The target is a thioredoxin domain-containing protein from Burkholderiales.

Target sequence: MSASEPLLIACLCAAWCGTCREYEPLFDSLRVEHPDAQFAWVDIEDNDEVLGPIDVENFPTLLIARGDTPLFFGTVLPHVQTLARLVQSAAEGNLPGVREMGLEGMPARIRALRSHDV

Starting antibody Fv, with VH and VL each numbered sequentially: VH: EVQLVESGGGLVKPGGSLKLSCAASGFSLRYGAISWVRQSPEKRLEWVAEVHGPFGIVYYPDTLTGRFTISRDNAKNTLYLEMTSLRSEDTAMYYCASMTKALDYWGQGTLVTVSA VL: DIVMTQSPSSLAVSVGEKVTMSCRSSQSITSIYRGKSYLAWFQQKPGQSPKMLIYWASTRASGVPDRFTGSGSGTDFTLTISSVQAEDLAVYYCKQWYLRHTFGGGTKLEIK

A model of the two together, with the target as the first chain:
């Protein structure tokens, strides 16, 4: 995929969520396979400012964006093949885009958290 | 004030069933996570079930098989543990507990004794 | 399941002495993204329910005296009581909560 705009792959979670904790190692294994993408693990109870007007009650919730453009936003089951397919589709430009209102600026707010993926 | 109050324990013969309840107040069971934890006569603690999130996603330890069922009634703010095919090794004090990060609330427990 | 192993199983000390007990996990319970370990320590006094002392391996829960210190990461964790008091008579359990929940077997602290 073009290096002009990096992918952001962000997992929105809470520390109490067992589904999220099971997802963490799967998410990390995929990060290792995609070194040119930015992977972010966001605890929304510690970082609720990233949500803007969005209300996320179900976890894990995944955001995929290219640059500042959301490509996917939704609750995912912790299945590595599902995440891998989504990331590959995003890299190929094959995601249909996101129609949810209120996602504007969320990629930028997540990137501004300073410590994701490093 | 947060309170968790367990009930429904008692004496039961092997092969029997019990349904435990945990009434919660001052704490919404719909958000976050809540578990059943048991303590054997030998004082070993074992987590036996958890439910979390608005959709009520349930978890059990890998080592337990389907004899126990956790459920939650959000309207009554009450947690349940249904236990079937009970065995002597299920004898324990059963606690409901929120044991995450900043939330550490435990009930006083309800005793289940499985004895011939 | 992740197995948690505590040692020693029991010990006895005098008031004012330092106590160290250990907890080891069968695999790493440290989060790459948080830089913290999903480990908690619980105190259970006779006749009481367990009470959390430490979470994130080293963060004291509210109201827990400064004499209780948790440390460690990865697979090896330690609870230290710097100056034991009579009221510290209890069984101490560690618990991982990274993948489901698993308790250690406990360390019984007795006061001489």
């Amino acid at each position: 995929m073009s290096a002009s705009e990096p992918l952001l792959i962000a997992c929105l979670c809470a520390a109490w969520c067992g589904t999220c904790r099971e997802y963490e190692p799967l998410f990390d294994s995929l990060r290792v396979e995609h070194p040119d993408a930015q992977f972010a693990w966001v605890d929304i109870e510690d970082n609720d400012e990233v949500l803007g007007p969005i209300d996320v009650e179900n976890f894990p919730t995944l955001l995929i964006a290219r640059g500042d453009t959301p490509l996917f936003f939704g609750t995912v089951l912790p299945h590595v093949q599902t995440l891998a397919r989504l990331v590959q589709s995003a890299a190929e430009g094959n995601l249909p885009g996101v129609r949810e209102m209120g996602l504007e600026g969320m990629p930028a707010r997540i990137r501004a958290l300073r410590s994701h993926d490093v | 004030e947060v309170q968790l109050v367990e009930s429904g324990g008692g004496l039961v013969k092997p092969g029997g069933s019990l349904k435990l309840s945990c009434a919660a107040s001052g704490f919404s069971l719909r958000y976050g996570a809540i578990s059943w934890v048991r303590q054997s006569p030998e004082k070993r603690l074992e987590w036996v079930a958890e439910v979390h999130g608005p959709f009520g996603i349930v978890y059990y330890p890998d080592t337990l098989t389907g004899r126990f069922t956790i459920s939650r009634d959000n309207a009554k703010n009450t947690l349940y543990l249904e236990m079937t095919s009970l065995r002597s090794e299920d004898t324990a004090m059963y606690y409901c507990a929120s044991m995450t990060k900043a939330l550490d609330y435990w009930g006083q427990g309800t005793l289940v004794t499985v004895s011939a | 399941d992740i197995v948690m192993t505590q040692s020693p199983s029991s010990l006895a000390v005098s008031v004012g002495e330092k106590v160290t007990m250990s907890c080891r996990s069968s695999q790493s319970i440290t989060s790459i993204y948080r830089g913290k370990s999903y480990l908690a320590w619980f105190q259970q006094k006779p006749g009481q329910s367990p009470k959390m002392l430490i979470y994130w391996a080293s963060t004291r829960a509210s109201g827990v005296p400064d004499r209780f210190t948790g440390s460690g990461s990865g697979t090896d964790f330690t609870l230290t009581i710097s100056s034991v008091q009579a009221e510290d008579l209890a069984v101490y359990y560690c618990k991982q909560w990274y993948l489901r929940h698993t308790f250690g077997g406990g360390t019984k602290l007795e006061i001489k």

Every structure and every change in binding described here comes from computation, and none has been measured in the lab.

## Variant 1: VH P54A

With VH P54A, in CDR-H2, predicted binding is stronger. Alanine rests against the target's E57 just as proline did, so the differences lie nearby: VH Y31 now packs against target E45, and the backbone of VH F55 hydrogen bonds to target N58. Removing proline's rigid ring may let the loop settle into a better fit. This variant becomes the working design.

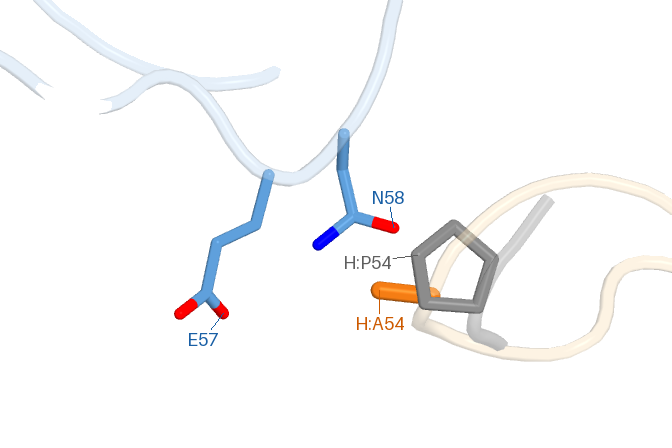
VH P54A beside target E57 and N58, with the old side chain in gray, the new one in orange and target residues in blue. Dashes in these pictures mark polar contacts in a single prediction; a bond that most other predictions lack is treated as absent in the text.

## Variant 2: VH G32E

VH G32E, in CDR-H1, is predicted to weaken binding sharply. The glycine only grazes the target's W16, and with glutamate in its place the complex cannot be modelled reliably. There are no new contacts to interpret, but the site may lack room for a side chain, or the loop may need a backbone shape that glycine adopts most easily. The glycine stays.

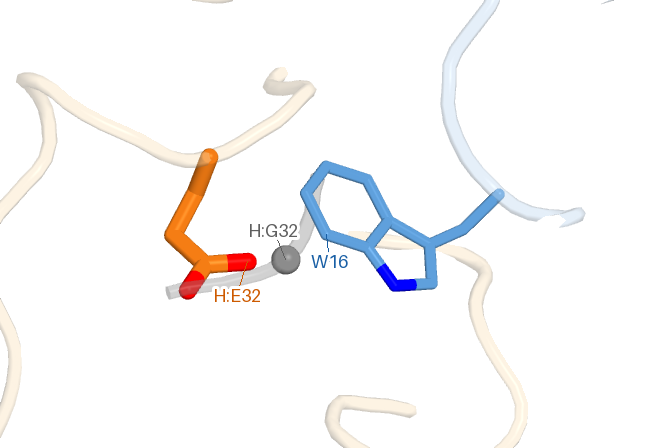
VH G32E shown with target W16.

## Variant 3: VL S31H

The CDR-L1 mutation VL S31H brings a large predicted loss. Serine hydrogen bonds to the target's E24, while the histidine variant has no dependable bound arrangement. A small hydroxyl suits a close approach to a carboxylate, and a ring may be unable to take its place. The working design keeps serine.

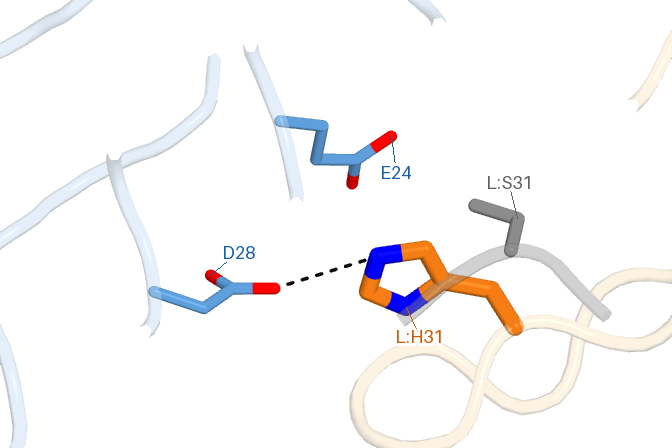
VL S31H shown with target E24 and D28.

## Variant 4: VH Y59T

VH Y59T leaves predicted binding about the same. This CDR-H2 tyrosine lies against target G18 and hydrogen bonds to T19, including its backbone, whereas the shorter threonine makes no lasting contact. VL R100 also loses its salt bridge to target E22.

In exchange, VH H52 packs against G18 and VH R30 pairs with target E57, which may offset the losses. With no net advantage, the mutation is left behind.

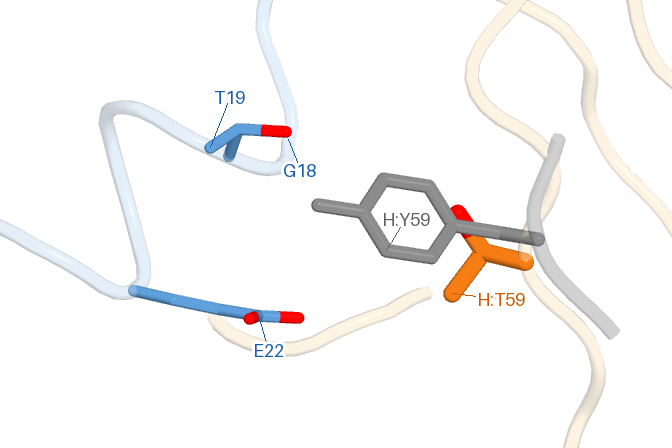
VH Y59T shown with target G18, T19 and E22.

## Variant 5: VH G32S

Predicted binding is much weaker with VH G32S. As with glutamate, the glycine's light touch on target W16 gives way to a complex that cannot be placed with confidence. Serine is small and neutral, so the earlier loss is hard to blame on charge or length alone. The position seems to need glycine itself, and the working design retains it.

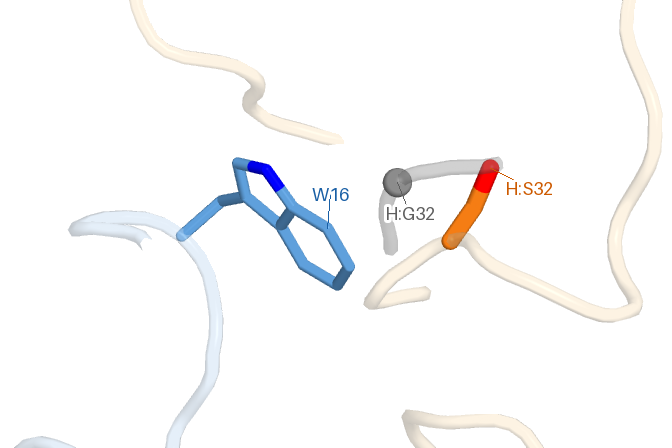
VH G32S shown with target W16.

## Variant 6: VH G53R and VL S31P

Together, VH G53R and VL S31P produce a large predicted loss. The CDR-H2 glycine brushes target W16 and N58, and the serine hydrogen bonds to target E24. After the changes, no reliable binding arrangement emerges.

Arginine adds considerable bulk, while proline removes a hydroxyl and constrains the backbone. Either could be responsible, and neither is carried forward.

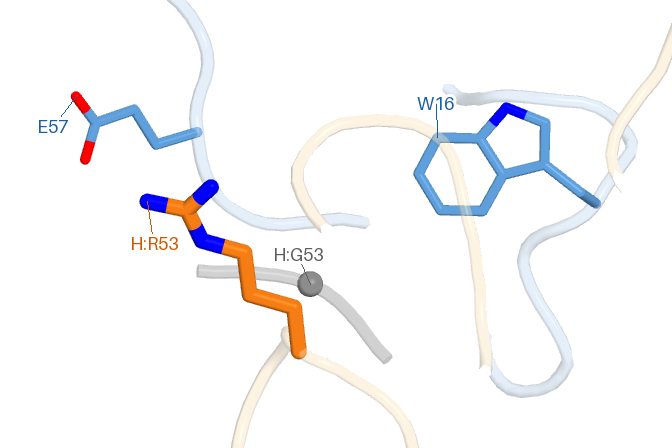
VH G53R shown with target W16 and E57.

## Variant 7: VH T100R and VL Y33F

Combining VH T100R with VL Y33F is predicted to strengthen binding. In CDR-H3, the threonine had no persistent contact, and arginine only skims target W16. In CDR-L1, phenylalanine gives up tyrosine's hydrogen bonds to target D28 but keeps the packing against E24, F27, D28 and W41, suggesting that the ring matters more than the hydroxyl.

Elsewhere, VH R30 forms a salt bridge with target E57 and VH H52 packs against G18. The gain cannot be assigned to either mutation alone, and both join the working design.

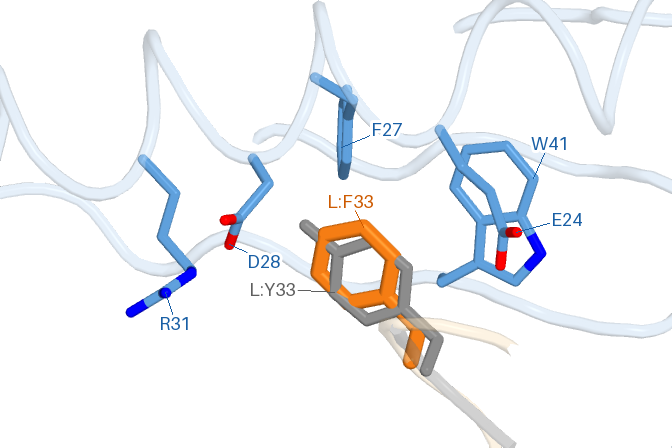
VL Y33F shown with target E24, F27, D28, R31 and W41.

## Variant 8: VH F55S

VH F55S, in CDR-H2, weakens predicted binding. Phenylalanine lies against the target's N58 and T75, while serine barely reaches N58. VH H52 also loses a hydrogen bond to target T19, and VH Y59 comes away from G18. VH K101 trades a backbone hydrogen bond to target E45 for a salt bridge with D46.

A short side chain probably leaves this edge of the interface less well supported. Phenylalanine remains in the working design.

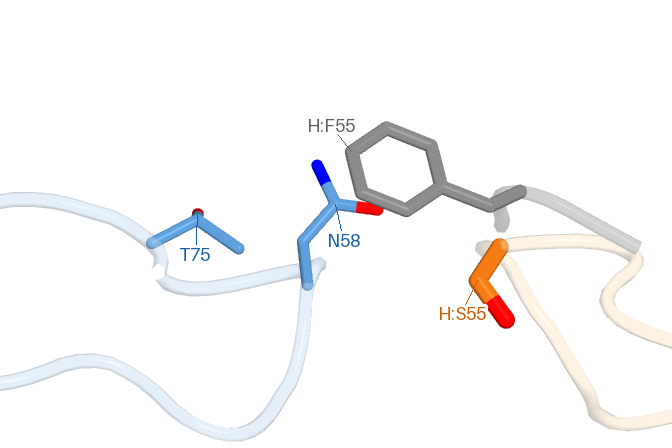
VH F55S shown with target N58 and T75.

## Variant 9: VH A33E/H52Y/M99Y

For VH A33E/H52Y/M99Y, predicted binding is far weaker. All three positions, one in each VH CDR, touch the target's W16. Glutamate at 33 loses most of alanine's packing there, while tyrosine at 99 keeps methionine's contact. Tyrosine at 52 still meets W16 and C17 and reaches target F59, but loses histidine's packing on G18 and hydrogen bonds to T19.

New hydrogen bonds form to target W16, G18 and N58, while others to E45 and R21 disappear. Three larger side chains may crowd the space around W16, though their separate effects are unknown. All are dropped.

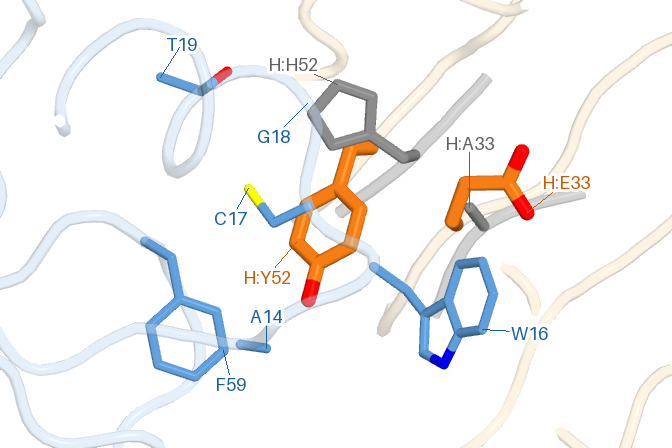
VH H52Y and A33E shown with target A14, W16, C17, G18, T19 and F59.

## Variant 10: VL R34Y

VL R34Y, in CDR-L1, gives a predicted gain. Arginine packs against target A15 and D43 and forms salt bridges with D43 and D46. Tyrosine preserves the packing, extends it to W41, and hydrogen bonds to D43 and the backbone of A15.

Exposed salt bridges compete with water, so an acidic patch does not always favor a positive partner. Here a ring with a well-placed hydroxyl appears to suit the mixed polar and nonpolar surface better. The working design takes the tyrosine.

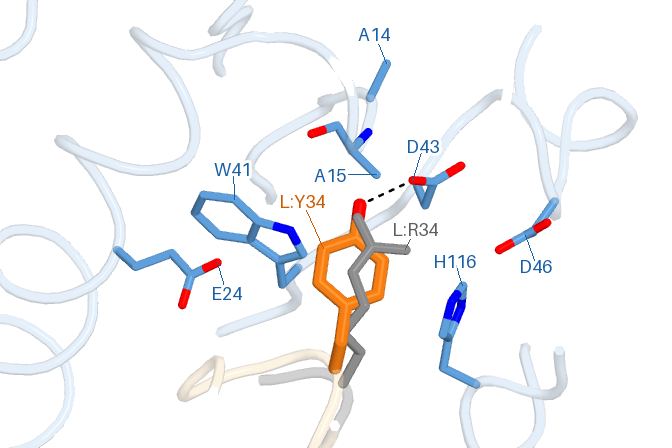
VL R34Y shown with target A15, W41, D43, D46 and nearby residues.

## Variant 11: VH H52E/F55E and VL G35K

Predicted binding is stronger with VH H52E/F55E and VL G35K. Glutamate at 52 keeps histidine's packing on target W16 and C17 and its hydrogen bonds to T19, and swaps packing on G18 for a hydrogen bond to that residue's backbone. G18 and T19 lie at the start of a helix, where exposed backbone NH groups often welcome a carboxylate.

Glutamate at 55 retains the backbone hydrogen bond to target N58 and packs against it. The CDR-L1 lysine just grazes target V118, where glycine had no stable contact. At target E22, VL L99 gains packing and VL R100 a salt bridge, while VH Y59 loses a hydrogen bond. All three mutations enter the working design and share the credit.

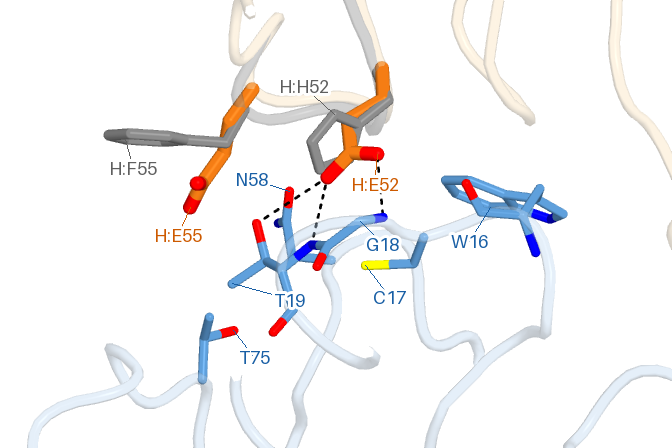
VH H52E and F55E shown with target W16, C17, G18, T19, N58 and T75.

## Variant 12: VH S28T/Y31K/I57T

VH S28T/Y31K/I57T makes little difference to predicted binding. In CDR-H1, neither residue at 28 engages the target, and lysine at 31 only brushes W16 and E45, where tyrosine packed against both and hydrogen bonded to E45. In CDR-H2, threonine at 57 loses isoleucine's faint contact with target T19.

VH E52 also loses its hydrogen bonds to T19, and VL F33 its packing on target V118. The contacts do not explain why these losses cost so little. The working design is unchanged.

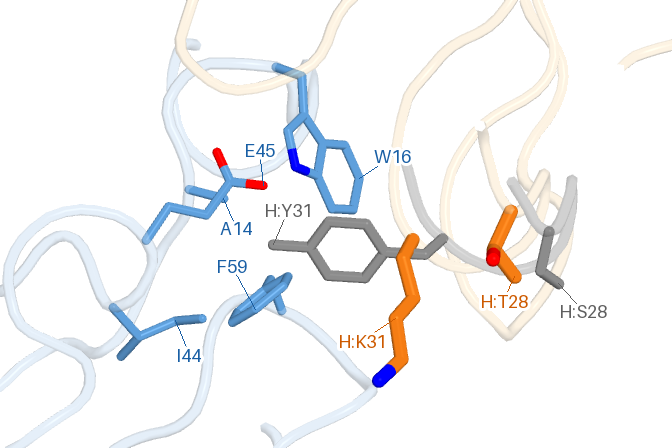
VH Y31K and S28T shown with target A14, W16, I44, E45 and F59.

## Variant 13: VH Y31K/I57T

With VH Y31K/I57T, predicted binding again holds about level. Lysine gives up tyrosine's packing and hydrogen bonding and only skims target W16, forming no salt bridge with E45. Threonine touches target T19 as lightly as isoleucine did, and VL F33 slips off target V118. Both mutated positions seem tolerant, but the pair is not adopted.

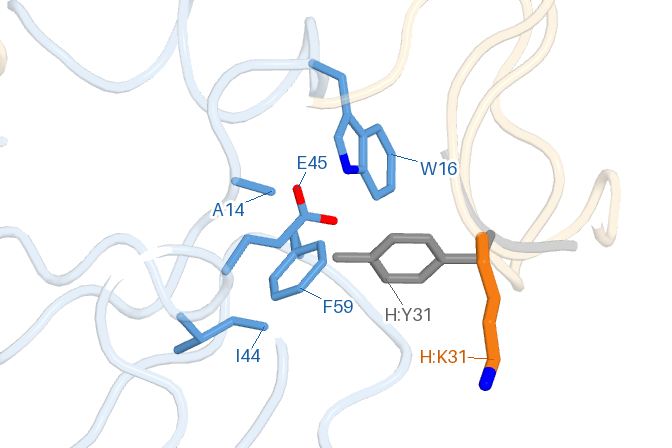
VH Y31K shown with target A14, W16, I44, E45 and F59.

## Variant 14: VH Y31S/E55D and VL Y34W

The combination of VH Y31S/E55D and VL Y34W is predicted to weaken binding. Serine at 31 keeps only a trace of contact with target W16, and aspartate at 55 loses both the packing and the backbone hydrogen bond at N58. Tryptophan extends tyrosine's packing to target C13 and hydrogen bonds to the backbone of W41, but gives up the bonds to A15 and D43.

VL F33 gains a backbone hydrogen bond to target E24, while VL Y38, Y98 and L99 lose contacts with E24, R21 and E22, respectively. The shorter residue at 55 echoes F55S, though no single mutation can be blamed. None is kept.

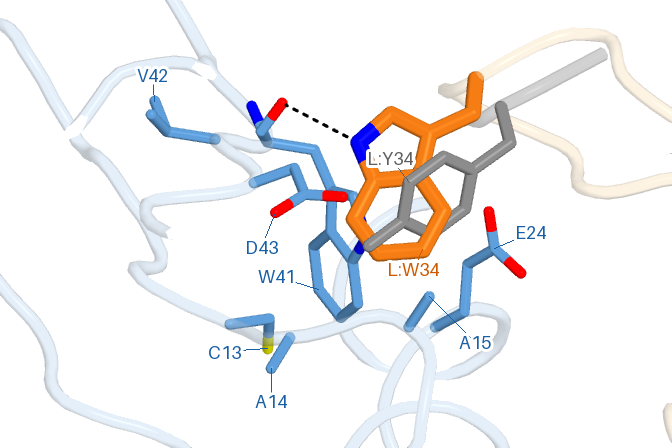
VL Y34W shown with target C13, A15, W41, D43 and nearby residues.

## Variant 15: VH Y31L

On its own, VH Y31L gives neither a clear predicted gain nor a loss. Leucine barely reaches target W16 and E45 and cannot make tyrosine's hydrogen bond. VH R100 forms a salt bridge with E45, perhaps compensating, while VH K101, VL F33 and VL R100 lose contacts with target E45, V118 and E22, respectively. Tyrosine appears replaceable, but it stays in the working design.

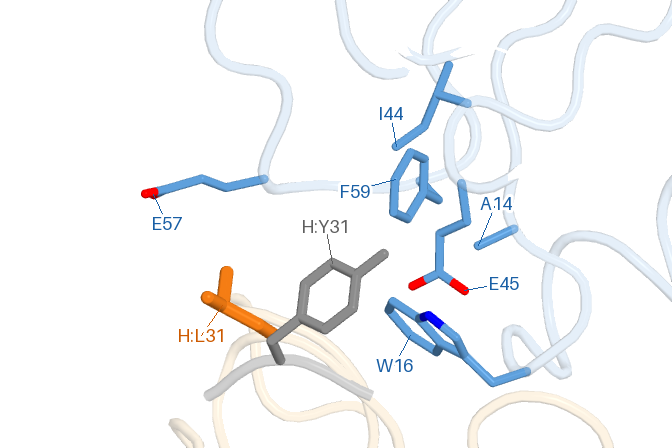
VH Y31L shown with target W16, E45 and nearby residues.

## Variant 16: VH Y31K/I34T

Predicted binding is essentially unchanged by VH Y31K/I34T, both in CDR-H1. Lysine again reduces tyrosine's contacts with target W16 and E45 to a light touch, and neither residue at 34 has a steady target contact. VL R100 loses its salt bridge with target E22. The result fits a tolerant position 31, and the mutations are set aside.

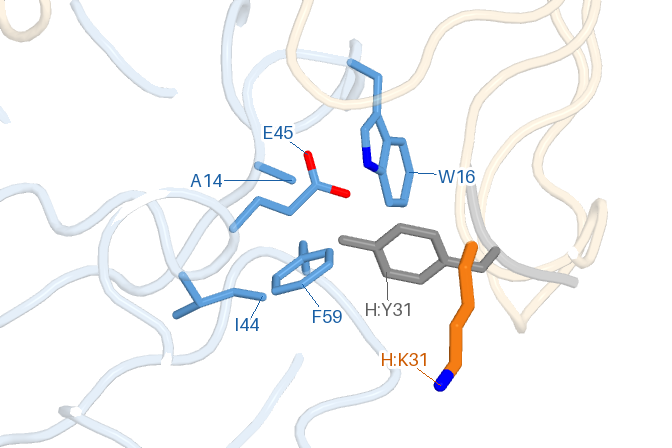
VH Y31K shown with target A14, W16, I44, E45 and F59.

## What the predictions favor

The best design is variant 11, carrying VH H52E/P54A/F55E/T100R and VL Y33F/R34Y/G35K. Its predicted binding is much stronger than that of the starting antibody, and its interface is modelled with confidence.

Final sequence: VH: EVQLVESGGGLVKPGGSLKLSCAASGFSLRYGAISWVRQSPEKRLEWVAEVEGAEGIVYYPDTLTGRFTISRDNAKNTLYLEMTSLRSEDTAMYYCASMRKALDYWGQGTLVTVSA VL: DIVMTQSPSSLAVSVGEKVTMSCRSSQSITSIFYKKSYLAWFQQKPGQSPKMLIYWASTRASGVPDRFTGSGSGTDFTLTISSVQAEDLAVYYCKQWYLRHTFGGGTKLEIK

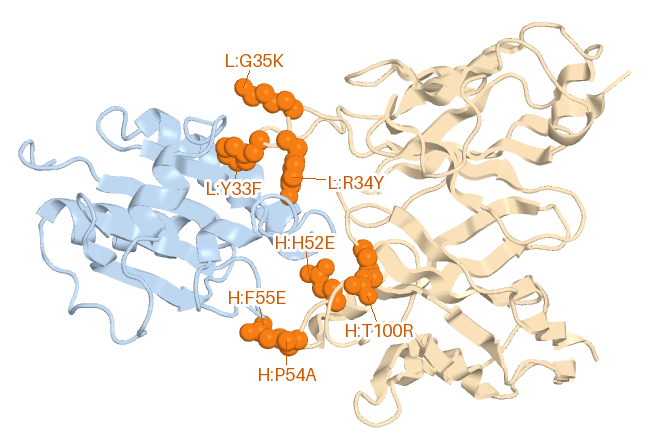
The final complex, with the target in pale blue, the binder in pale orange and side chains that differ from the start as orange spheres.

On the VL side, the predictions favor aromatic rings in CDR-L1. Phenylalanine at 33 covers target E24, F27, D28 and W41, and tyrosine at 34 combines packing with hydrogen bonds to A15 and D43. A small serine at 31 serves target E24, while VL W97 and Y98 hold R21.

On the VH side, they favor A33 and M99 against target W16, with a residue at 52 that can hydrogen bond to G18 and T19. Glutamate fills that role, although it was only tried in combination. Position 54 prefers alanine to proline, and 55 seems to need enough length to pack against target N58. VH 31 and 59 tolerate the loss of their tyrosine contacts.

The changes to avoid are adding a side chain at VH G32, replacing VL S31 with a ring, shortening VH 55, and enlarging several residues around target W16 at once. Although much of this target surface is acidic, the predictions favor close fit and well-placed hydrogen bonds over simply adding positive charge.